Side-chain variants of a nanobody against a ParB/Sulfiredoxin domain-containing protein

The target was a ParB/Sulfiredoxin domain-containing protein from Bacillota.

Target sequence: MRVQQVDIEEIIFIKKDYRKSMYESIKRIGLSFPIKVVIEDGKYYCQDGHKRLSAIMDMKEEEIYFKRRKINIIVMNNGNSRSNDCWRSKNMH

Starting nanobody sequence: QLQLVESGGGLVQAGGSMRLSCAASRNITDLLSGWHRQAPGKQRELVAKIATSFTIYADSVKGRFTISRDNTKNTVYLQMNSLKVEDTAVYYCAAFEFTSNTYYWGQGTQVTVSS

The two are predicted to dock like this:
């Protein structure tokens, strides 16, 4: 399974609350593990990592965002229905 | 659309205090709000942010500055205590709206700290 790197703007995810410690850790050292996505209709949909992506998006307009917007992803098999029912939320990016 | 208007800046002696206000044109409860500053010859830097459940401060202002928000007045505040000459900058109010992926900025207010 190969890790790819994409811009955060290419990933569709749901805004979720996260703790201050996550924000500070990601700002300092970045992501420890890739974001899990599925491909649907040629787009990357976040399956695992919504909180981490939410924290990174909130770094927008900080200097560090230039580095943190480059997201390591792993593409998973399509069809995981348990995690997908929120994709049409008004909080979707 | 969202308009942000800063007020409260001016001249203050080192060691003094100042409170900045940022009036928003609509409810900003669900937005990430904050203050940034830009000193002459430097890049704009984050001063403070207020998120749903926590606040973030730049290391240079921790313990001296406090960000707060009054959602009933659509207003974000920055209380600045123990001011130093190096705090001299234009201070910008900012808000990030996740649903539109849009960052909104005020026009800025000058803060000048004299020794």
């Amino acid at each position: 399974m190969r890790v790819q790197q994409v811009d955060i703007e290419e990933i569709i995810f749901i805004k979720k609350d996260y703790r201050k410690s996550m924000y500070e850790s990601i700002k300092r050292i970045g992501l420890s593990f890739p974001i899990k996505v599925v491909i649907e209709d040629g787009k990357y949909y976040c399956q695992d990592g919504h909180k981490r992506l939410s924290a990174i998006m909130d770094m927008k307009e900080e200097e560090i965002y230039f580095k943190r917007r480059k997201i390591n992803i792993i593409v998973m098999n399509n069809g995981n229905s348990r995690s997908n029912d929120c994709w049409r939320s008004k909080n979707m990016h | 659309q969202l308009q942000l208007v800063e007020s409260g800046g001016g001249l203050v002696q080192a060691g003094g205090s100042m409170r900045l206000s940022c009036a928003a044109s609509r409810n900003i409860t669900d937005l990430l709000s904050g203050w940034h500053r830009q000193a002459p010859g430097k890049q704009r830097e984050l001063v403070a942010k207020i998120a749903t459940s926590f606040t973030i401060y730049a290391d240079s202002v921790k313990g001296r500055f406090t960000i707060s928000r009054d959602n009933t007045k659509n207003t974000v505040y920055l209380q600045m205590n123990s001011l130093k000459v190096e705090d001299t900058a234009v201070y910008y109010c900012a808000a990030f709206e996740f649903t539109s992926n849009t960052y909104y900025w005020g026009q800025g207010t000058q803060v000048t700290v004299s020794s």

All structures and outcomes here were computed rather than measured, so every effect on binding should be read as a prediction.

1. The edit Ala51Pro, in the binder's CDR2, had a positive predicted effect. Ala51 had made no consistent contact with the target, whereas proline rested against target Asp58. Elsewhere, binder Lys49 gained a salt bridge and Tyr103 a hydrogen bond to target Glu61, and binder Thr52 met target Tyr18, while framework residues Leu46 and Trp105 lost contacts. The compact ring may have filled a small gap or steadied the backbone. This variant became the parent sequence, the running best on which further edits were made.

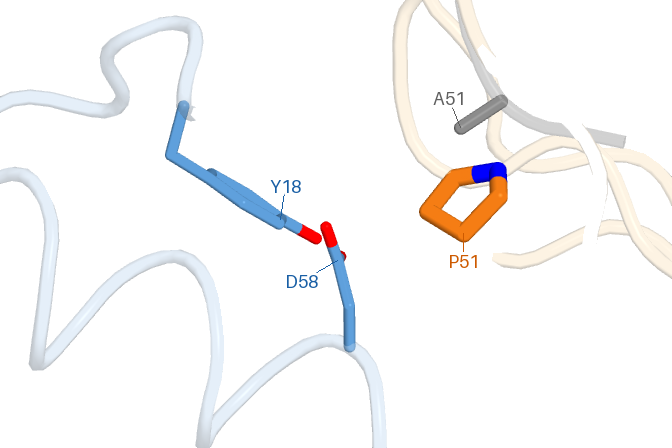
Ala51Pro is shown with the old side chain in gray, the new one in orange, and target Tyr18 and Asp58 in blue. In every panel, a dashed line is a polar contact in that particular model; the text counts only contacts that most of the models share.

2. Thr99Ser, in CDR3, left predicted binding about the same. Threonine had lain against target Asn91, while serine, which keeps the hydroxyl but lacks the methyl group, only grazed target Met92. This contact near the end of the target chain seemed to contribute little, and the edit was not kept.

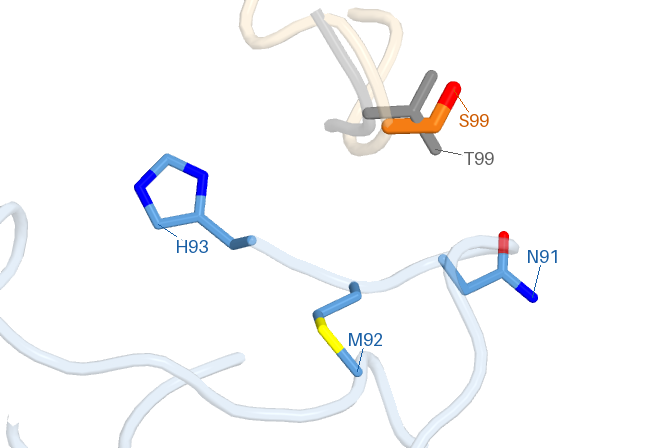
Thr99Ser is shown with target Asn91, Met92 and His93.

3. A variant combining Thr52Ser in CDR2 with Phe98His in CDR3 was predicted to bind more tightly. Ser52 kept threonine's contact with target Tyr18 and added hydrogen bonds to that residue's backbone and to target Asp17. Phe98 had touched target Phe13, Lys15, Met57, Asn91 and Met92; the smaller, more polar histidine lay against target Lys15 and Ser54 and hydrogen-bonded to Asp58. Binder Asn101 lost contact with target His93. This comparison alone could not divide the credit between the edits, and both entered the parent sequence.

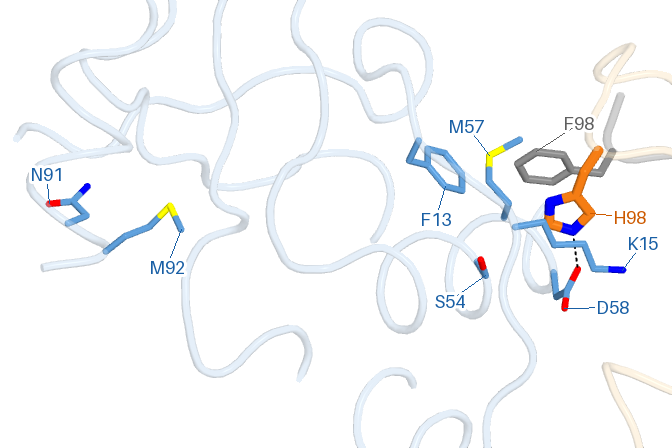
Phe98His is shown with target Phe13, Lys15, Ser54, Met57, Asp58, Asn91 and Met92.

4. With Asp30Glu, in CDR1, the predicted effect was neutral. The backbone of Asp30 had formed a hydrogen bond to target Lys15, whereas the longer glutamate, though equal in charge, held no lasting contact. That bond therefore appeared dispensable. The parent sequence retained aspartate.

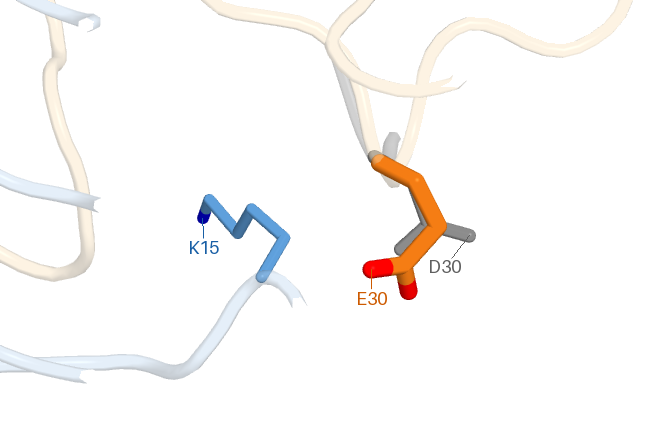
Asp30Glu is shown beside target Lys15.

5. The Ser52His variant was inferior by the score and was set aside. Serine had hydrogen-bonded to target Asp17 and the backbone of Tyr18, while also touching Tyr18. Histidine merely leaned on Asp17, and a new contact between binder His98 and target Met57 did not compensate. A small hydroxyl side chain can approach a backbone closely, and the imidazole ring was probably too bulky to do the same at this target loop.

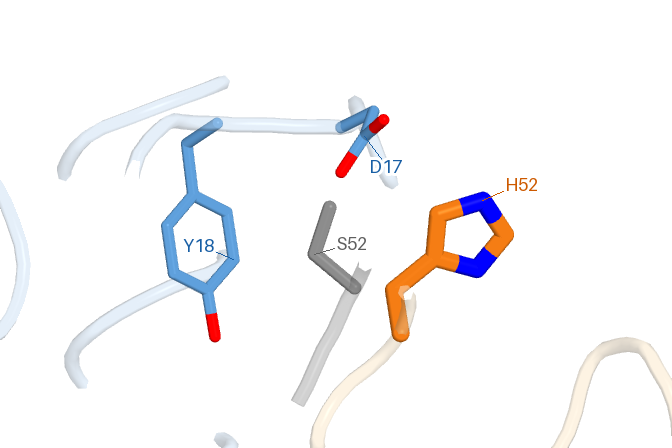
Ser52His is shown with target Asp17 and Tyr18.

6. His98Ala made the nanobody more likely to bind, by the model. Histidine's contacts with target Lys15 and Ser54 and its hydrogen bond to Asp58 gave way to a nonpolar contact between alanine and target Met57. Binder Pro51 shifted from target Asp58 to Tyr18 and Tyr23, and binder Thr99 gained contact with target Phe13. Meanwhile, binder Thr55 lost its backbone hydrogen bond to target Lys20, and binder Tyr103 its packing against target Glu61. A small side chain may have let the surrounding loops settle more favorably, outweighing the lost bonds. Ala98 was carried forward.

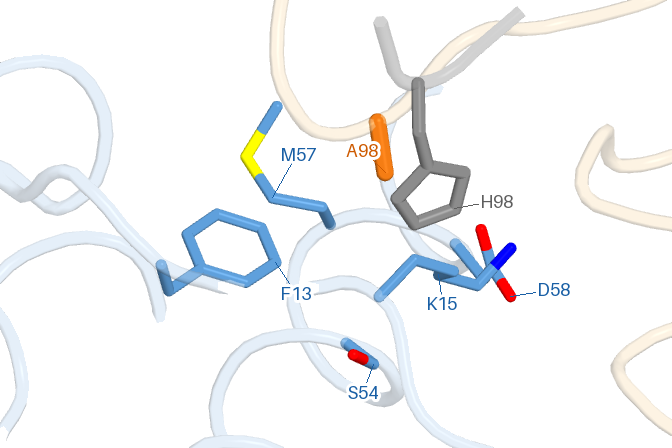
His98Ala is shown with target Phe13, Lys15, Ser54, Met57 and Asp58.

7. The variant bearing Asn101Phe, in CDR3, was predicted to bind more weakly. Asparagine had hydrogen-bonded to target Glu9 and Lys60 and packed against both, as well as Met57. Phenylalanine still touched Glu9 and Met57 but formed neither bond, and binder Thr99 lost contact with target Lys15. An amide can donate a hydrogen bond to a carboxylate and accept one from a lysine, which likely suited this charged spot better than a hydrocarbon ring. Asn101 stayed.

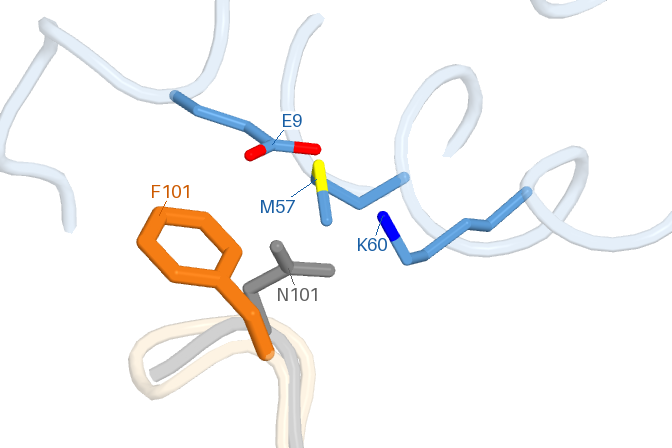
Asn101Phe is shown with target Glu9, Met57 and Lys60.

8. For Pro51Leu, the predicted effect was strongly negative. Proline had sat against target Tyr18 and Tyr23, whereas leucine touched Tyr23 and Asp58. Neighboring binder Ser52 lost both its packing and its hydrogen bond at target Tyr18, and binder Asp30 lost its bond to target Lys15. Contacts regained with target Lys20 and Glu61 did not make up the difference. The larger, more flexible side chain may have displaced CDR2 from the Tyr18 loop, and the parent sequence kept proline.

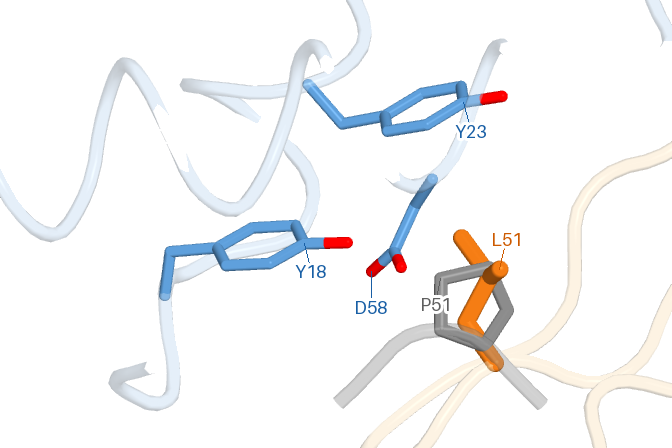
Pro51Leu is shown with target Tyr18, Tyr23 and Asp58.

9. Phe96Met, in CDR3, gave a variant that was less likely to bind, by the model. The phenyl ring had spanned target Met57 and Lys60, but methionine reached only Met57. Binder Tyr103 picked up contact with Lys60, while binder Pro51 lost target Tyr18. Hydrophobicity alone seemed insufficient, perhaps because a broad, rigid ring better covers both a methionine and the hydrocarbon stem of a lysine. The edit was dropped.

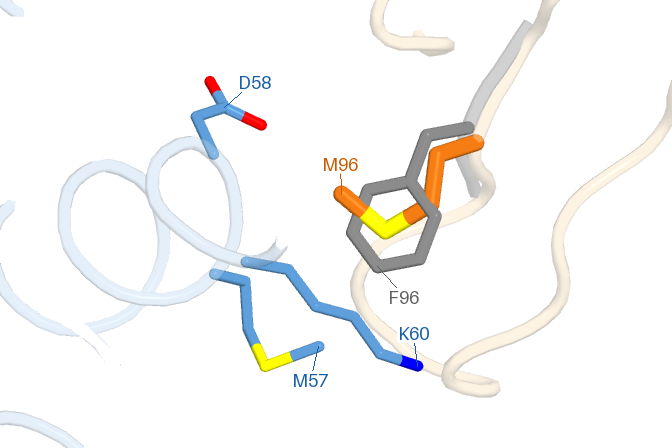
Phe96Met is shown with target Met57, Asp58 and Lys60.

10. Asp30Asn was about level with the parent sequence by the score and was not adopted. Asparagine removed the negative charge but preserved the backbone hydrogen bond to target Lys15. Together with the glutamate variant, this suggested that neither charge nor exact side-chain length mattered much at binder position 30.

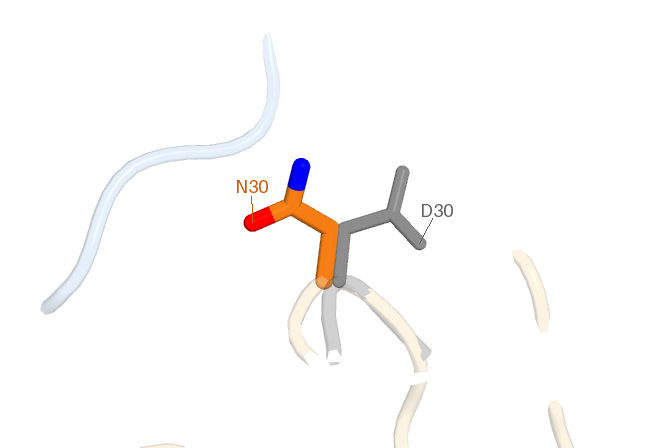
Asp30Asn is shown with no target residue near enough to be drawn.

11. With Phe54Leu, in CDR2, the nanobody was predicted to bind far more weakly. Phenylalanine had lain across target Tyr18, Arg19, Lys20 and Tyr23, where a loop meets a helix. The variant could not be placed reliably on the target, so leucine's contacts were unknown. A flat aromatic face plausibly matched the tyrosines and long basic side chains in a way that a smaller, branched group could not. Phe54 was retained.

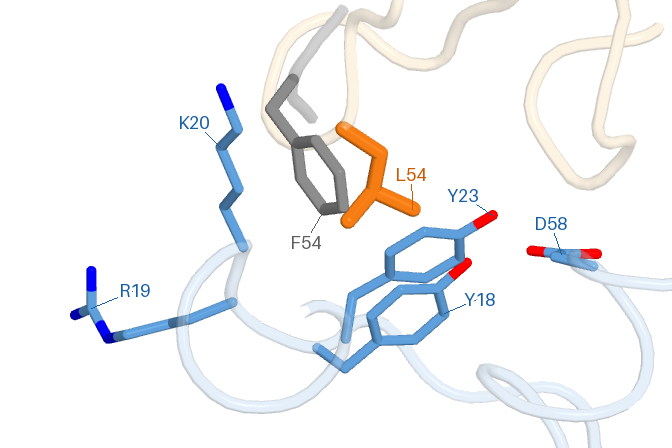
Phe54Leu is shown overlaid on the parent's pose, with target Tyr18, Arg19, Lys20, Tyr23 and Asp58.

12. Ser52Thr, which restored the starting residue, made no appreciable difference to predicted binding. Threonine kept the packing on target Tyr18 and the hydrogen bond to its backbone, but touched Asp17 without bonding to it. Binder Pro51 traded target Tyr23 for Asp58 and gained a backbone hydrogen bond to Lys15. Either small hydroxyl residue thus served, hinting that the gain in variant 3 owed more to position 98, although the surrounding sequence had since changed. Serine remained in the parent sequence.

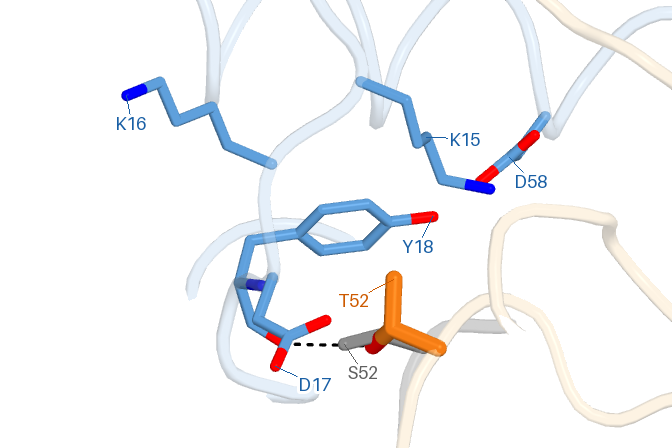
Ser52Thr is shown with target Lys15, Lys16, Asp17, Tyr18 and Asp58.

13. The predicted effect of Tyr103Gln, in CDR3, was neutral. Tyrosine had hydrogen-bonded to target Glu61, while glutamine found no regular partner. The bond may have been worth little because water competes well for polar groups, or because binder Lys49 already paired with Glu61. The edit was not carried forward.

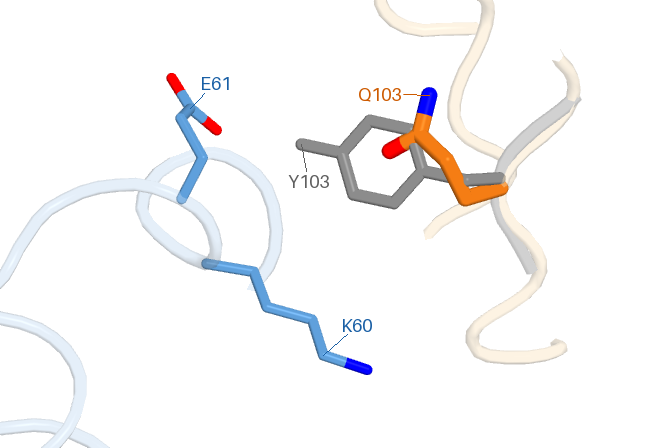
Tyr103Gln is shown with target Lys60 and Glu61.

14. Leu32Val in CDR1 and Thr99Ser in CDR3, made together, were inferior by the score, and neither was kept. Valine touched target Asp58 as leucine had. Thr99, however, had lain along target Phe13, Ile14 and Lys15, and serine only brushed Phe13. Binder Pro51 lost target Tyr18 and replaced binder Asp30 as a backbone partner of target Lys15. Thr99Ser had been neutral in variant 2, but threonine then had different contacts, so the decline could have come from either edit or both.

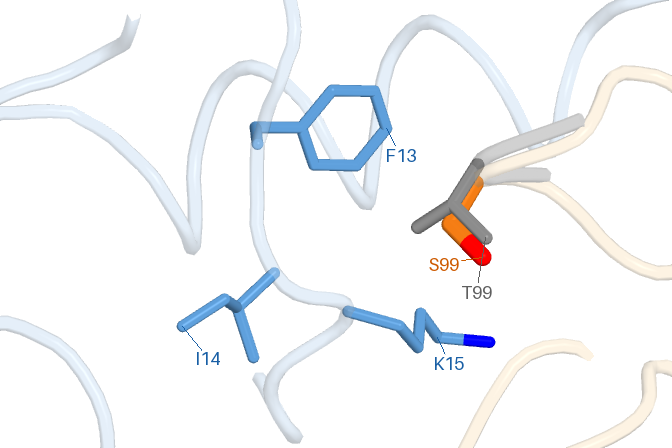
Thr99Ser is shown with target Phe13, Ile14 and Lys15.

15. Pairing Leu32Phe with Phe96Pro made the nanobody much less likely to bind, by the model. Binder position 32 exchanged target Asp58 for Glu61, and Pro96 touched target Lys60 but no longer Met57. Binder Ala98 also lost Met57, while binder Pro51 and Asp30 parted from target Tyr18 and Lys15, respectively. New backbone hydrogen bonds from binder Glu97 and Ser100 to target Lys60 suggested that CDR3 had rearranged. The pair alone did not reveal each edit's share, and the parent sequence stood.

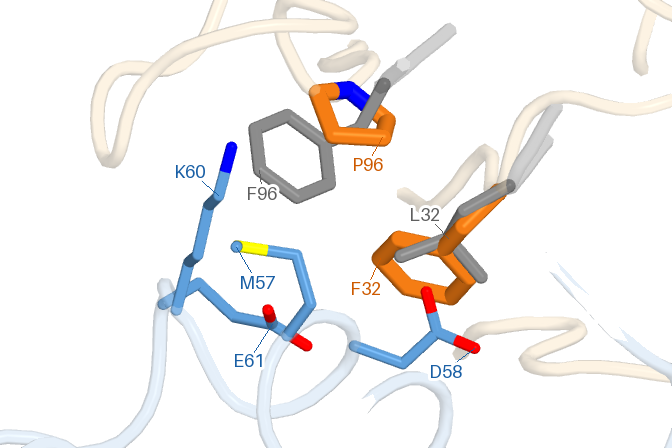
Leu32Phe and Phe96Pro are shown with target Met57, Asp58, Lys60 and Glu61.

16. Phe96Pro by itself had a strongly negative predicted effect and was discarded. Where phenylalanine had covered target Met57 and Lys60, proline scarcely reached Lys60. Binder Ala98 moved from target Met57 to Lys15, and binder Pro51 again switched from target Tyr18 to Asp58. Proline removes the aromatic surface and also constrains the backbone, which may explain why it cost more than methionine. This edit was thus sufficient for a large loss, leaving the separate effect of Leu32Phe unresolved.

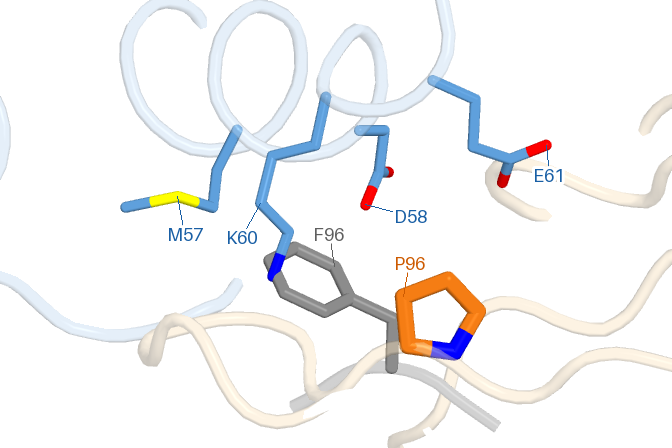
Phe96Pro is shown with target Met57, Asp58, Lys60 and Glu61.

17. The Pro51Glu variant was far inferior by the score and was not kept. Proline had nestled against target Tyr18 and Tyr23, but with glutamate no dependable arrangement of the complex emerged, so new contacts could not explain the result. A longer, charged side chain may have fitted poorly beside the tyrosines and been repelled by nearby target Asp58.

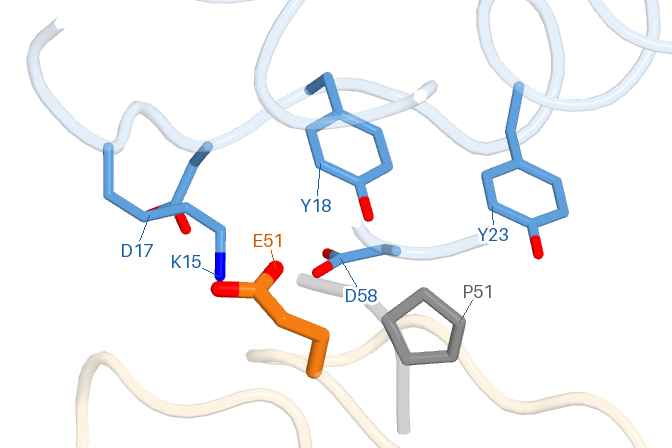
Pro51Glu is shown overlaid on the parent's pose, with target Lys15, Asp17, Tyr18, Tyr23 and Asp58.

The best design overall was variant 6, which differed from the start by Ala51Pro, Thr52Ser and Phe98Ala. It was far superior to the start by the score, and its interface was modeled with confidence.

Final nanobody sequence: QLQLVESGGGLVQAGGSMRLSCAASRNITDLLSGWHRQAPGKQRELVAKIPSSFTIYADSVKGRFTISRDNTKNTVYLQMNSLKVEDTAVYYCAAFEATSNTYYWGQGTQVTVSS

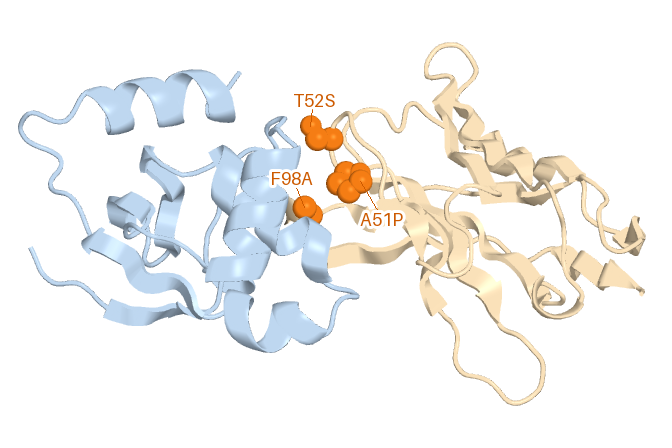
The whole final complex is shown with the target in pale blue, the binder in pale orange, and the side chains that differ from the start as orange spheres.

The predictions favored a binder that engaged this target chiefly through CDR2 and CDR3. In CDR2, they favored an aromatic Phe54 across target Tyr18, Arg19, Lys20 and Tyr23, a compact Pro51 against the same tyrosines, and serine or threonine at position 52 to bond with the backbone of target Tyr18. Binder Lys49 formed salt bridges with target Glu61 and Glu62, although no variant tested it.

In CDR3, the preferred side chains were an aromatic Phe96 over target Met57 and Lys60, a small Ala98 beside Met57, and a polar Asn101 between target Glu9 and Lys60. Keeping binder Leu32 and Thr99 was favored over shortening both, whereas positions 30 and 103 tolerated the edits tried, even when a hydrogen bond disappeared. The predictions argued against bulk or negative charge at binder position 51, large rings at 52 and 98, a hydrophobic ring in place of the amide at 101, and loss of the aromatic side chain at 54 or 96.